The target was ribonuclease VapC from Comamonadaceae.

Target sequence: MKRFLLDTSAILTLRDDEPGADRVAEVLDLAVRGKAKCYGCFITLMEVLYRVWRDEDKAAGQLAYQQCMALPIEWLSNTETLLEKAAEYKAMYPLSMADAWIVACASEQGAVLLHKDPEFKPLPMAQELLPPKARKSDFRPIQSPL

Starting binder sequence: GGEQKVKEMKESINQVLPGVPYIKPTFKKHLFVVFYDKIDKTIKDPKAKQEAFDFLDNIERKN

Predicted structure:
């Protein structure tokens, strides 16, 4: 049975309907049917809560958090073993604090890291990169008046 | 019994699927998949199960 660890970027891809949203939904649908196992790091819950809160409002952030808790995802808590693994990744690679915890979760579960963050590419682990976000500045004036 | 399970399911659905338009289509579709599955697996009584499905259908129809 295939195992996935959804990075914060994968959750937001689904939530915001970015390129790759259908793939994230497909992976989660497999988990509903018992054909895959999906995990998430406890840090991702905080990141979704604060990112949506900042970008929209507090109520939206709280709703996004509750929606994460309803997803077919096993949310992994901090443990001493996870802490040591996160520290190892942080010491060995130029990762943010949050990313060190997240990749450690994926490593500990032997899960494919599902993400949209190029920072993960050099890591020696199974991963699946989602399509990049479309450029927001593509809305240009139609007429060039020449 | 079945009545209590339906009540708890409705509360769970309302907490996660409030009134539109805040939920993008792909995410919303998956959340409905999640709740259809939860109803099917959690509520055994056919009448209660159908009541929960009808409740979820009504929310989907309004969206």

All structures and binding effects described here were inferred by computation, and none was observed experimentally.

The first variant combined I23A, F27W and V33I, and its predicted affinity was much lower than that of the starting design. Binder F27 had packed against target L14, R15 and Q67. The tryptophan also reached target I11 and L71 and hydrogen-bonded to Q67. Meanwhile, A23 lost a marginal contact with target Q67, and I33 grazed target D29 instead of resting on V32. The loss could not be assigned to any one mutation.

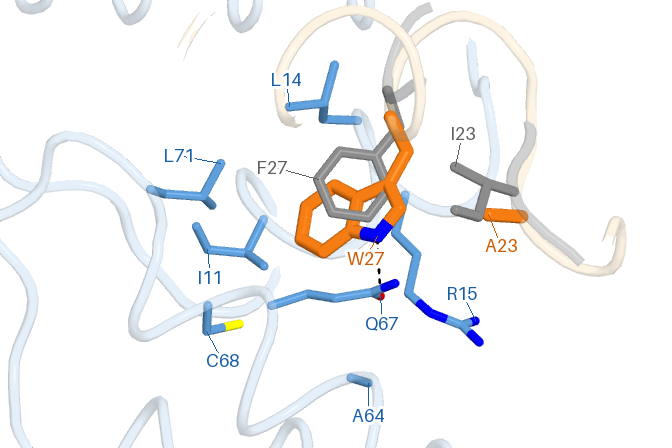
F27W and I23A near target L14, R15, Q67 and L71, with old side chains in gray, new ones in orange and target residues in blue. Throughout, dashed lines are the polar contacts of just the one model drawn; some don't hold up in repeat predictions, and the text doesn't count them.

H30L, in the binder's second helix, was predicted to stabilize the complex. The histidine had packed against target L28, D29 and P72 and hydrogen-bonded to D29. Leucine gave up that bond and settled against target L28 and L71, suggesting that nonpolar packing between these leucines was worth more than the polar contact. This variant became the running best.

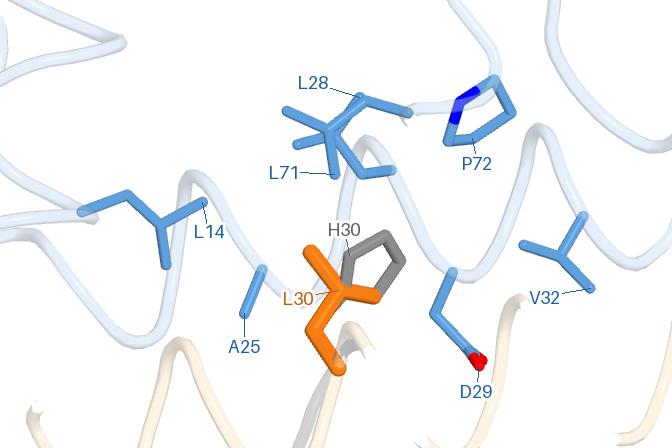
H30L with target L28, D29, L71 and P72.

With L30N, predicted affinity fell far below that of the running best. No reliable binding arrangement emerged, so the asparagine's contacts could not be described. A short, polar amide was probably a poor partner for target L28 and L71.

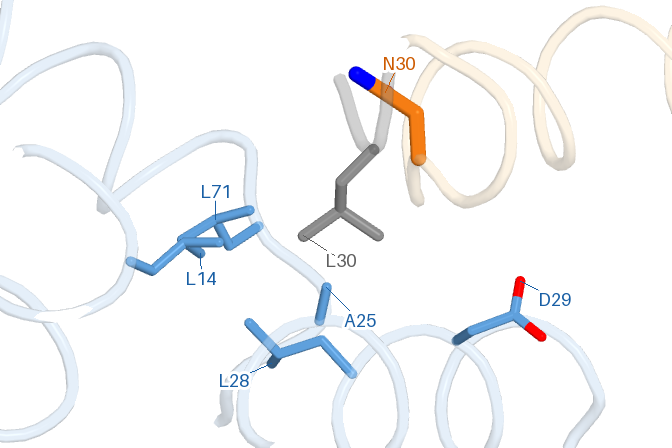
L30N, overlaid on the earlier design's pose, with target L28 and L71.

F27Q lowered predicted affinity. In the running best, binder F27 lay against target L14, R15, Q67 and L71, whereas glutamine retained only L14 and R15. The hydrogen bond from binder K41 to the backbone of target V32 also disappeared. A flexible polar side chain apparently covered this patch less well than a flat ring.

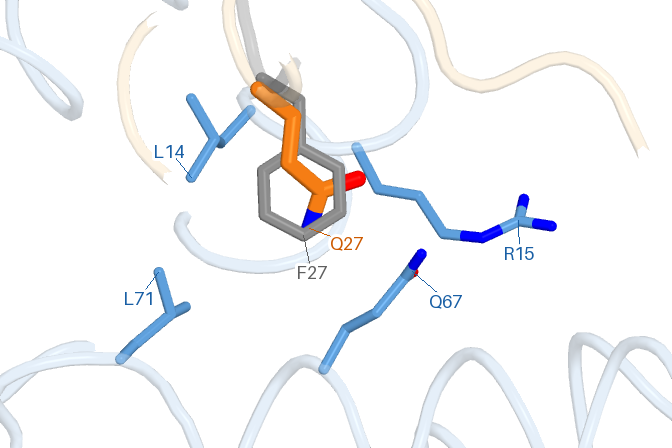
F27Q with target L14, R15, Q67 and L71.

V34R was predicted to destabilize the complex severely. The valine, in the second helix, had made only light contact with target V32, A70 and P72. Arginine packed against P72 and hydrogen-bonded to the A70 backbone, but binder K41 lost its bond to target V32. A long, charged side chain may have been hard to accommodate on this nonpolar surface.

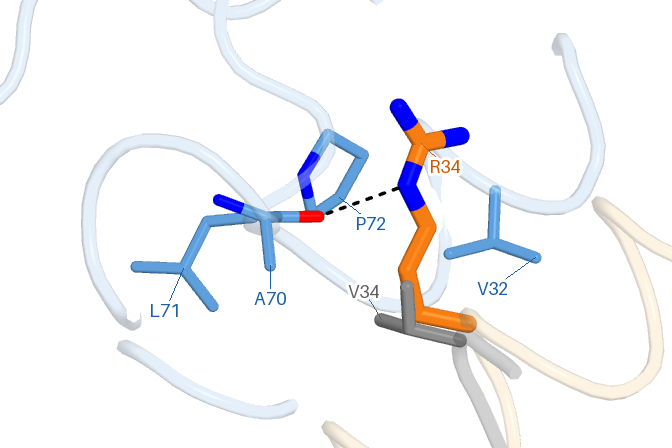
V34R with target V32, A70 and P72.

Predicted affinity was lower for V16F, in the binder's first helix. Both side chains packed against target Q67 and A70, but the backbone hydrogen bond to Q67 was present only with valine. Although binder F35 gained contact with target A70, binder Q15 and P21 no longer packed against target Q66 and L63, respectively. The bulky ring may have displaced this part of the binder.

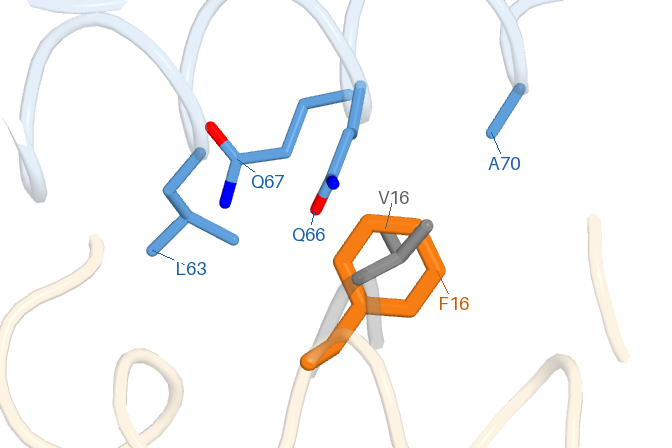
V16F with target L63, Q66, Q67 and A70.

Together, Q4K, S12Y and Q15K left predicted affinity essentially unchanged. Binder position 4 stayed clear of the target, and K15 reproduced the glutamine's packing and hydrogen bond with target Q66. Binder Y12, unlike the serine, reached target A70, as did binder F35 and K38. These additions brought no net benefit, and the mutations were not retained.

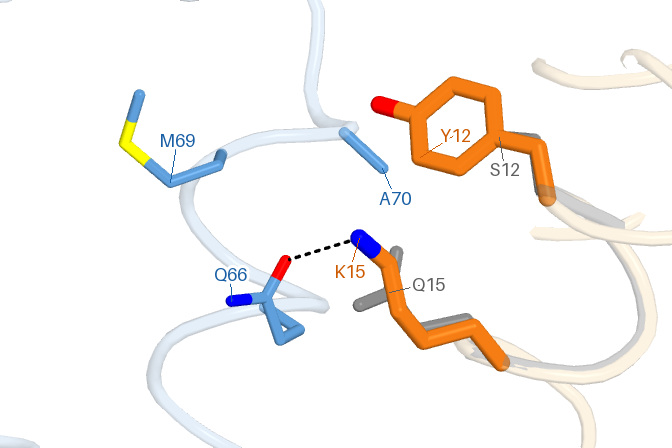
Q15K and S12Y with target Q66, M69 and A70.

L31N caused a large drop in predicted affinity. The leucine, in the second helix, had packed against target Q67, and with asparagine the binder could not be placed with any certainty. Losing nonpolar surface here may have disturbed the interface, the binder's own fold, or both.

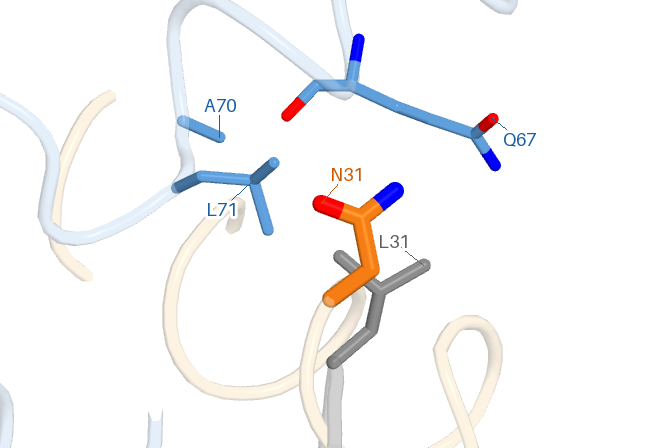
L31N with target Q67, A70 and L71.

The variant carrying V34L was predicted to destabilize the complex. Leucine packed against target A70, L71 and P72 more fully than valine had, but binder L30 lost its contact with L71. Taken with V34R, this suggested that larger side chains at position 34 gained contacts at the expense of other binder residues.

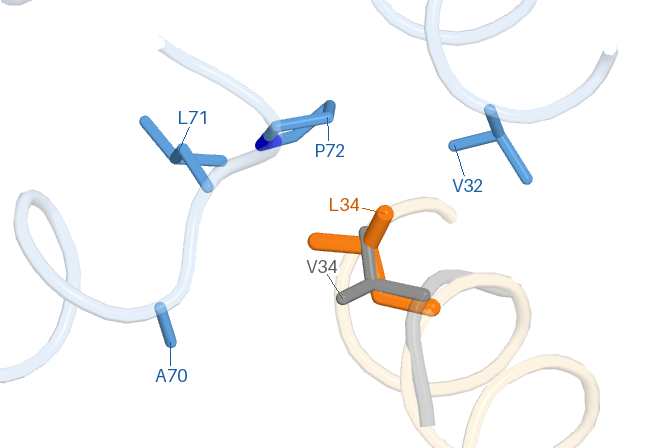
V34L with target A70, L71 and P72.

For L31I, predicted affinity was lower than for the running best. Isoleucine packed against target Q67 as leucine had, and binder F35 gained contact with target A70, so the contacts did not explain the decline. Branching close to the backbone may have suited this helical position less well.

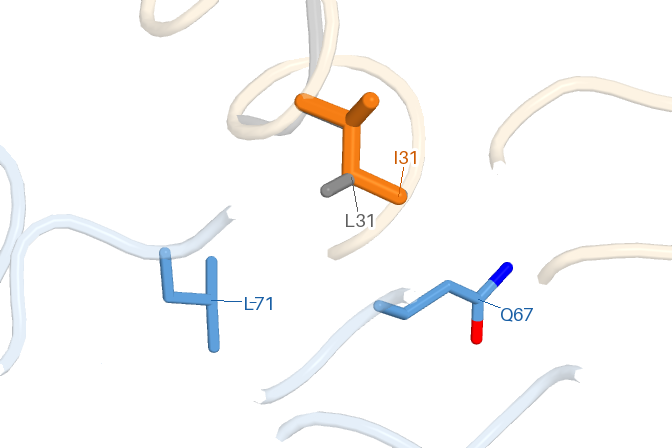
L31I with target Q67 and L71.

Combining L30N, F35W and D37S was predicted to destabilize the complex greatly. Previously, binder L30 had packed against target L28 and L71, F35 had brushed target A70, and D37 had rested on target V32. The variant yielded no dependable model of the complex. Because L30N alone had done the same, the result said little about the other mutations.

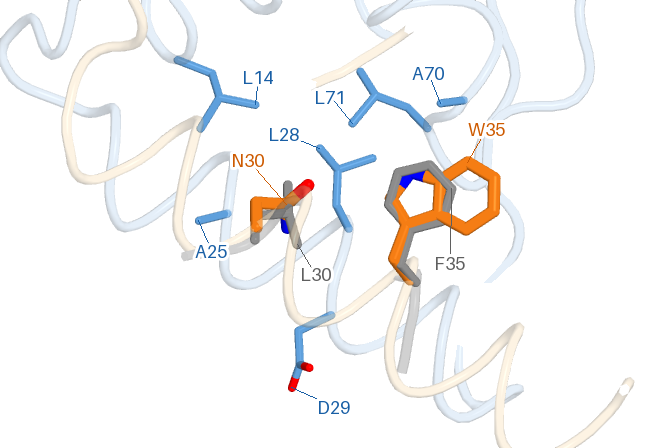
L30N and F35W with target L28, A70 and L71.

K24A, F35W and K38I together gave much lower predicted affinity. Binder K24, in the loop between the helices, had lain against target D16 and D17, where its positive charge suited the acidic surface. Alanine only skimmed target L14, R15 and D17. Binder positions 35 and 38 lost their light contacts with target A70, and binder Q15 and L31 stopped packing against target Q66 and Q67, respectively. Removing the lysine was a plausible contributor, but its effect was not isolated.

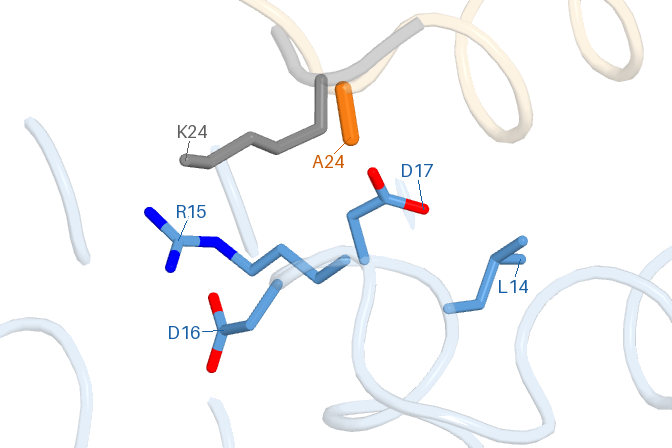
K24A with target L14, R15, D16 and D17.

Predicted affinity was higher with the loop mutations P18K, P21E and Y22K. Both prolines had packed against target L63, which K18 now only grazed. Binder E21 and K22 had no persistent contact with the target, and binder L31 lost its packing against target Q67. The contacts therefore did not account for the gain, which may have reflected a changed loop conformation or charged side chains that suited exposed positions. All three mutations joined H30L in the new running best.

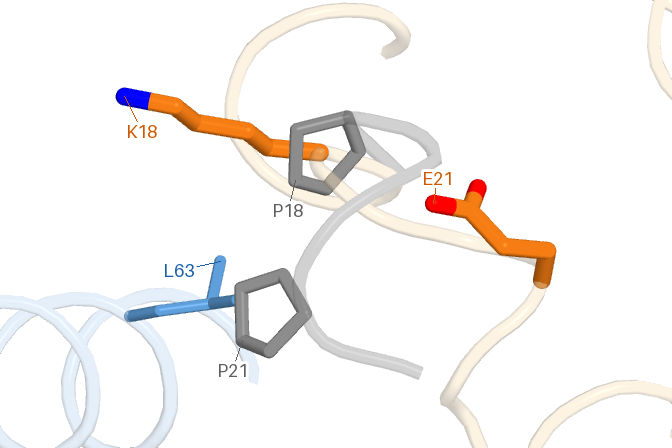
P18K and P21E with target L63.

S12Y on its own made no appreciable difference to predicted affinity. The tyrosine brushed target M69 and A70, which serine had not reached, and binder K18 packed against target L63. Position 12 appeared to be peripheral, and serine was kept.

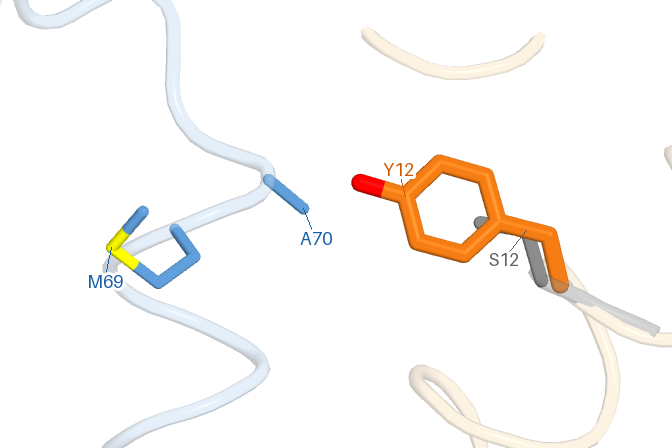
S12Y with target M69 and A70.

F27Y was predicted to leave the stability of the complex about the same. Tyrosine covered target L14, R15, Q67 and L71 just as phenylalanine had, consistent with the shared ring doing the work. Binder Q15 gained a hydrogen bond to target Q66, while binder L30 lost contact with target L71. The running best was unchanged.

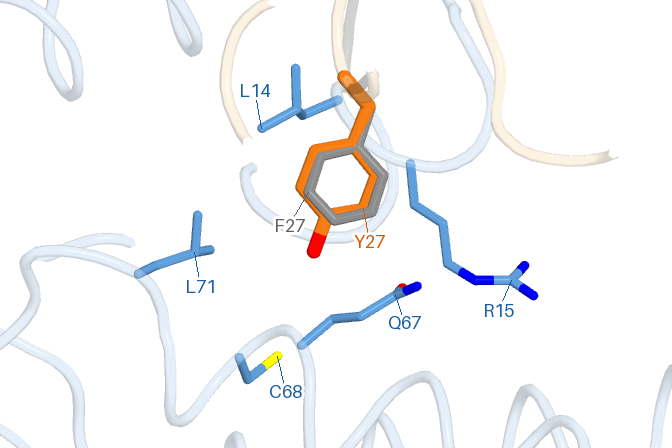
F27Y with target L14, R15, Q67 and L71.

A variant with I23M, L30F and K38S had lower predicted affinity. Binder F30 kept the leucine's contacts with target L28 and L71 and spread onto D29, V32 and P72. However, binder F27 lost target L71, and binder T26 switched its hydrogen bond from target D22 to D17. M23 grazed target Q67 as isoleucine had, and S38 lost the lysine's slight contact with target A70. The larger ring may have crowded F27, although the other mutations could also have contributed.

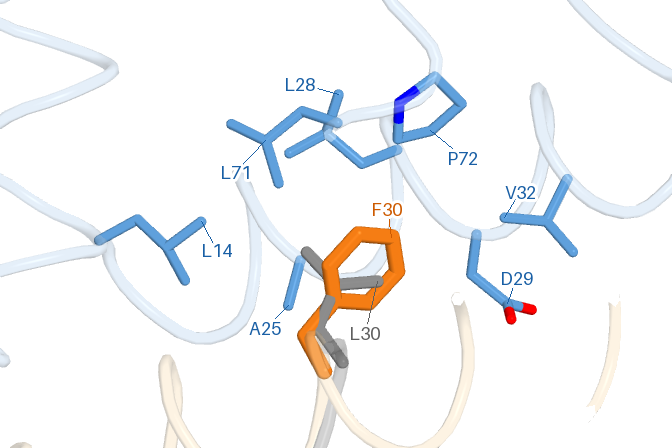
L30F with target L28, D29, V32, L71 and P72.

The combination of Q15R, K24L and F27W was predicted to destabilize the complex strongly. Binder R15 added a hydrogen bond to target Q66, and W27 kept the phenylalanine's packing while hydrogen-bonding to target Q67. Binder L24 lay against target D16 rather than D17, placing an uncharged side chain beside acidic residues. Binder L30 lost target L71, and binder T26 traded its bond to target D22 for one to D17. Lost charge complementarity and an oversized ring were both possible causes, and neither was tested alone.

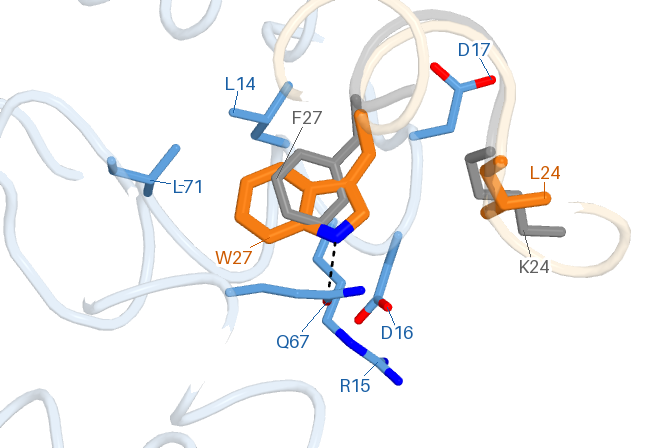
F27W and K24L with target D16, D17, L14, R15, Q67 and L71.

The best design overall carried P18K, P21E, Y22K and H30L. Its predicted affinity was much higher than that of the starting design, and its interface was modelled with confidence.

Final binder sequence: GGEQKVKEMKESINQVLKGVEKIKPTFKKLLFVVFYDKIDKTIKDPKAKQEAFDFLDNIERKN

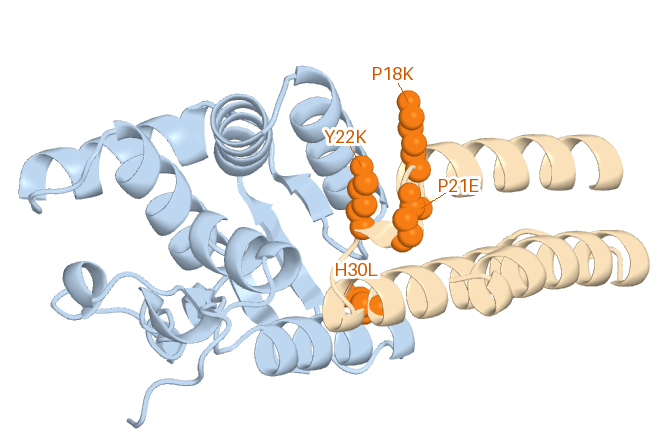
The final complex, with the target in pale blue, the binder in pale orange and side chains that differ from the start as orange spheres.

For this target, the predictions favored an interface centered on binder positions 27 and 30: phenylalanine or tyrosine at 27, across target L14, R15, Q67 and L71, and leucine at 30, against target L28 and L71. They also favored leucine at binder position 31 and compact valines at 16 and 34, with V16 packing against target Q67 and A70 and bonding to Q67 through the backbone. Around this center, binder Q15 met target Q66, K24 met target D17, T26 hydrogen-bonded to target D22, and D37 and K41 engaged target V32. Charged residues at binder loop positions 18, 21 and 22 were favored as a set.

The predictions argued against an amide side chain at binder positions 27, 30 or 31 and against extra bulk at 16 or 34. Tryptophan at 27, phenylalanine at 30 and removal of the lysine at 24 also warranted caution, though each was tested only alongside other mutations. Side chains of suitable size and polarity were favored over those that merely added contacts.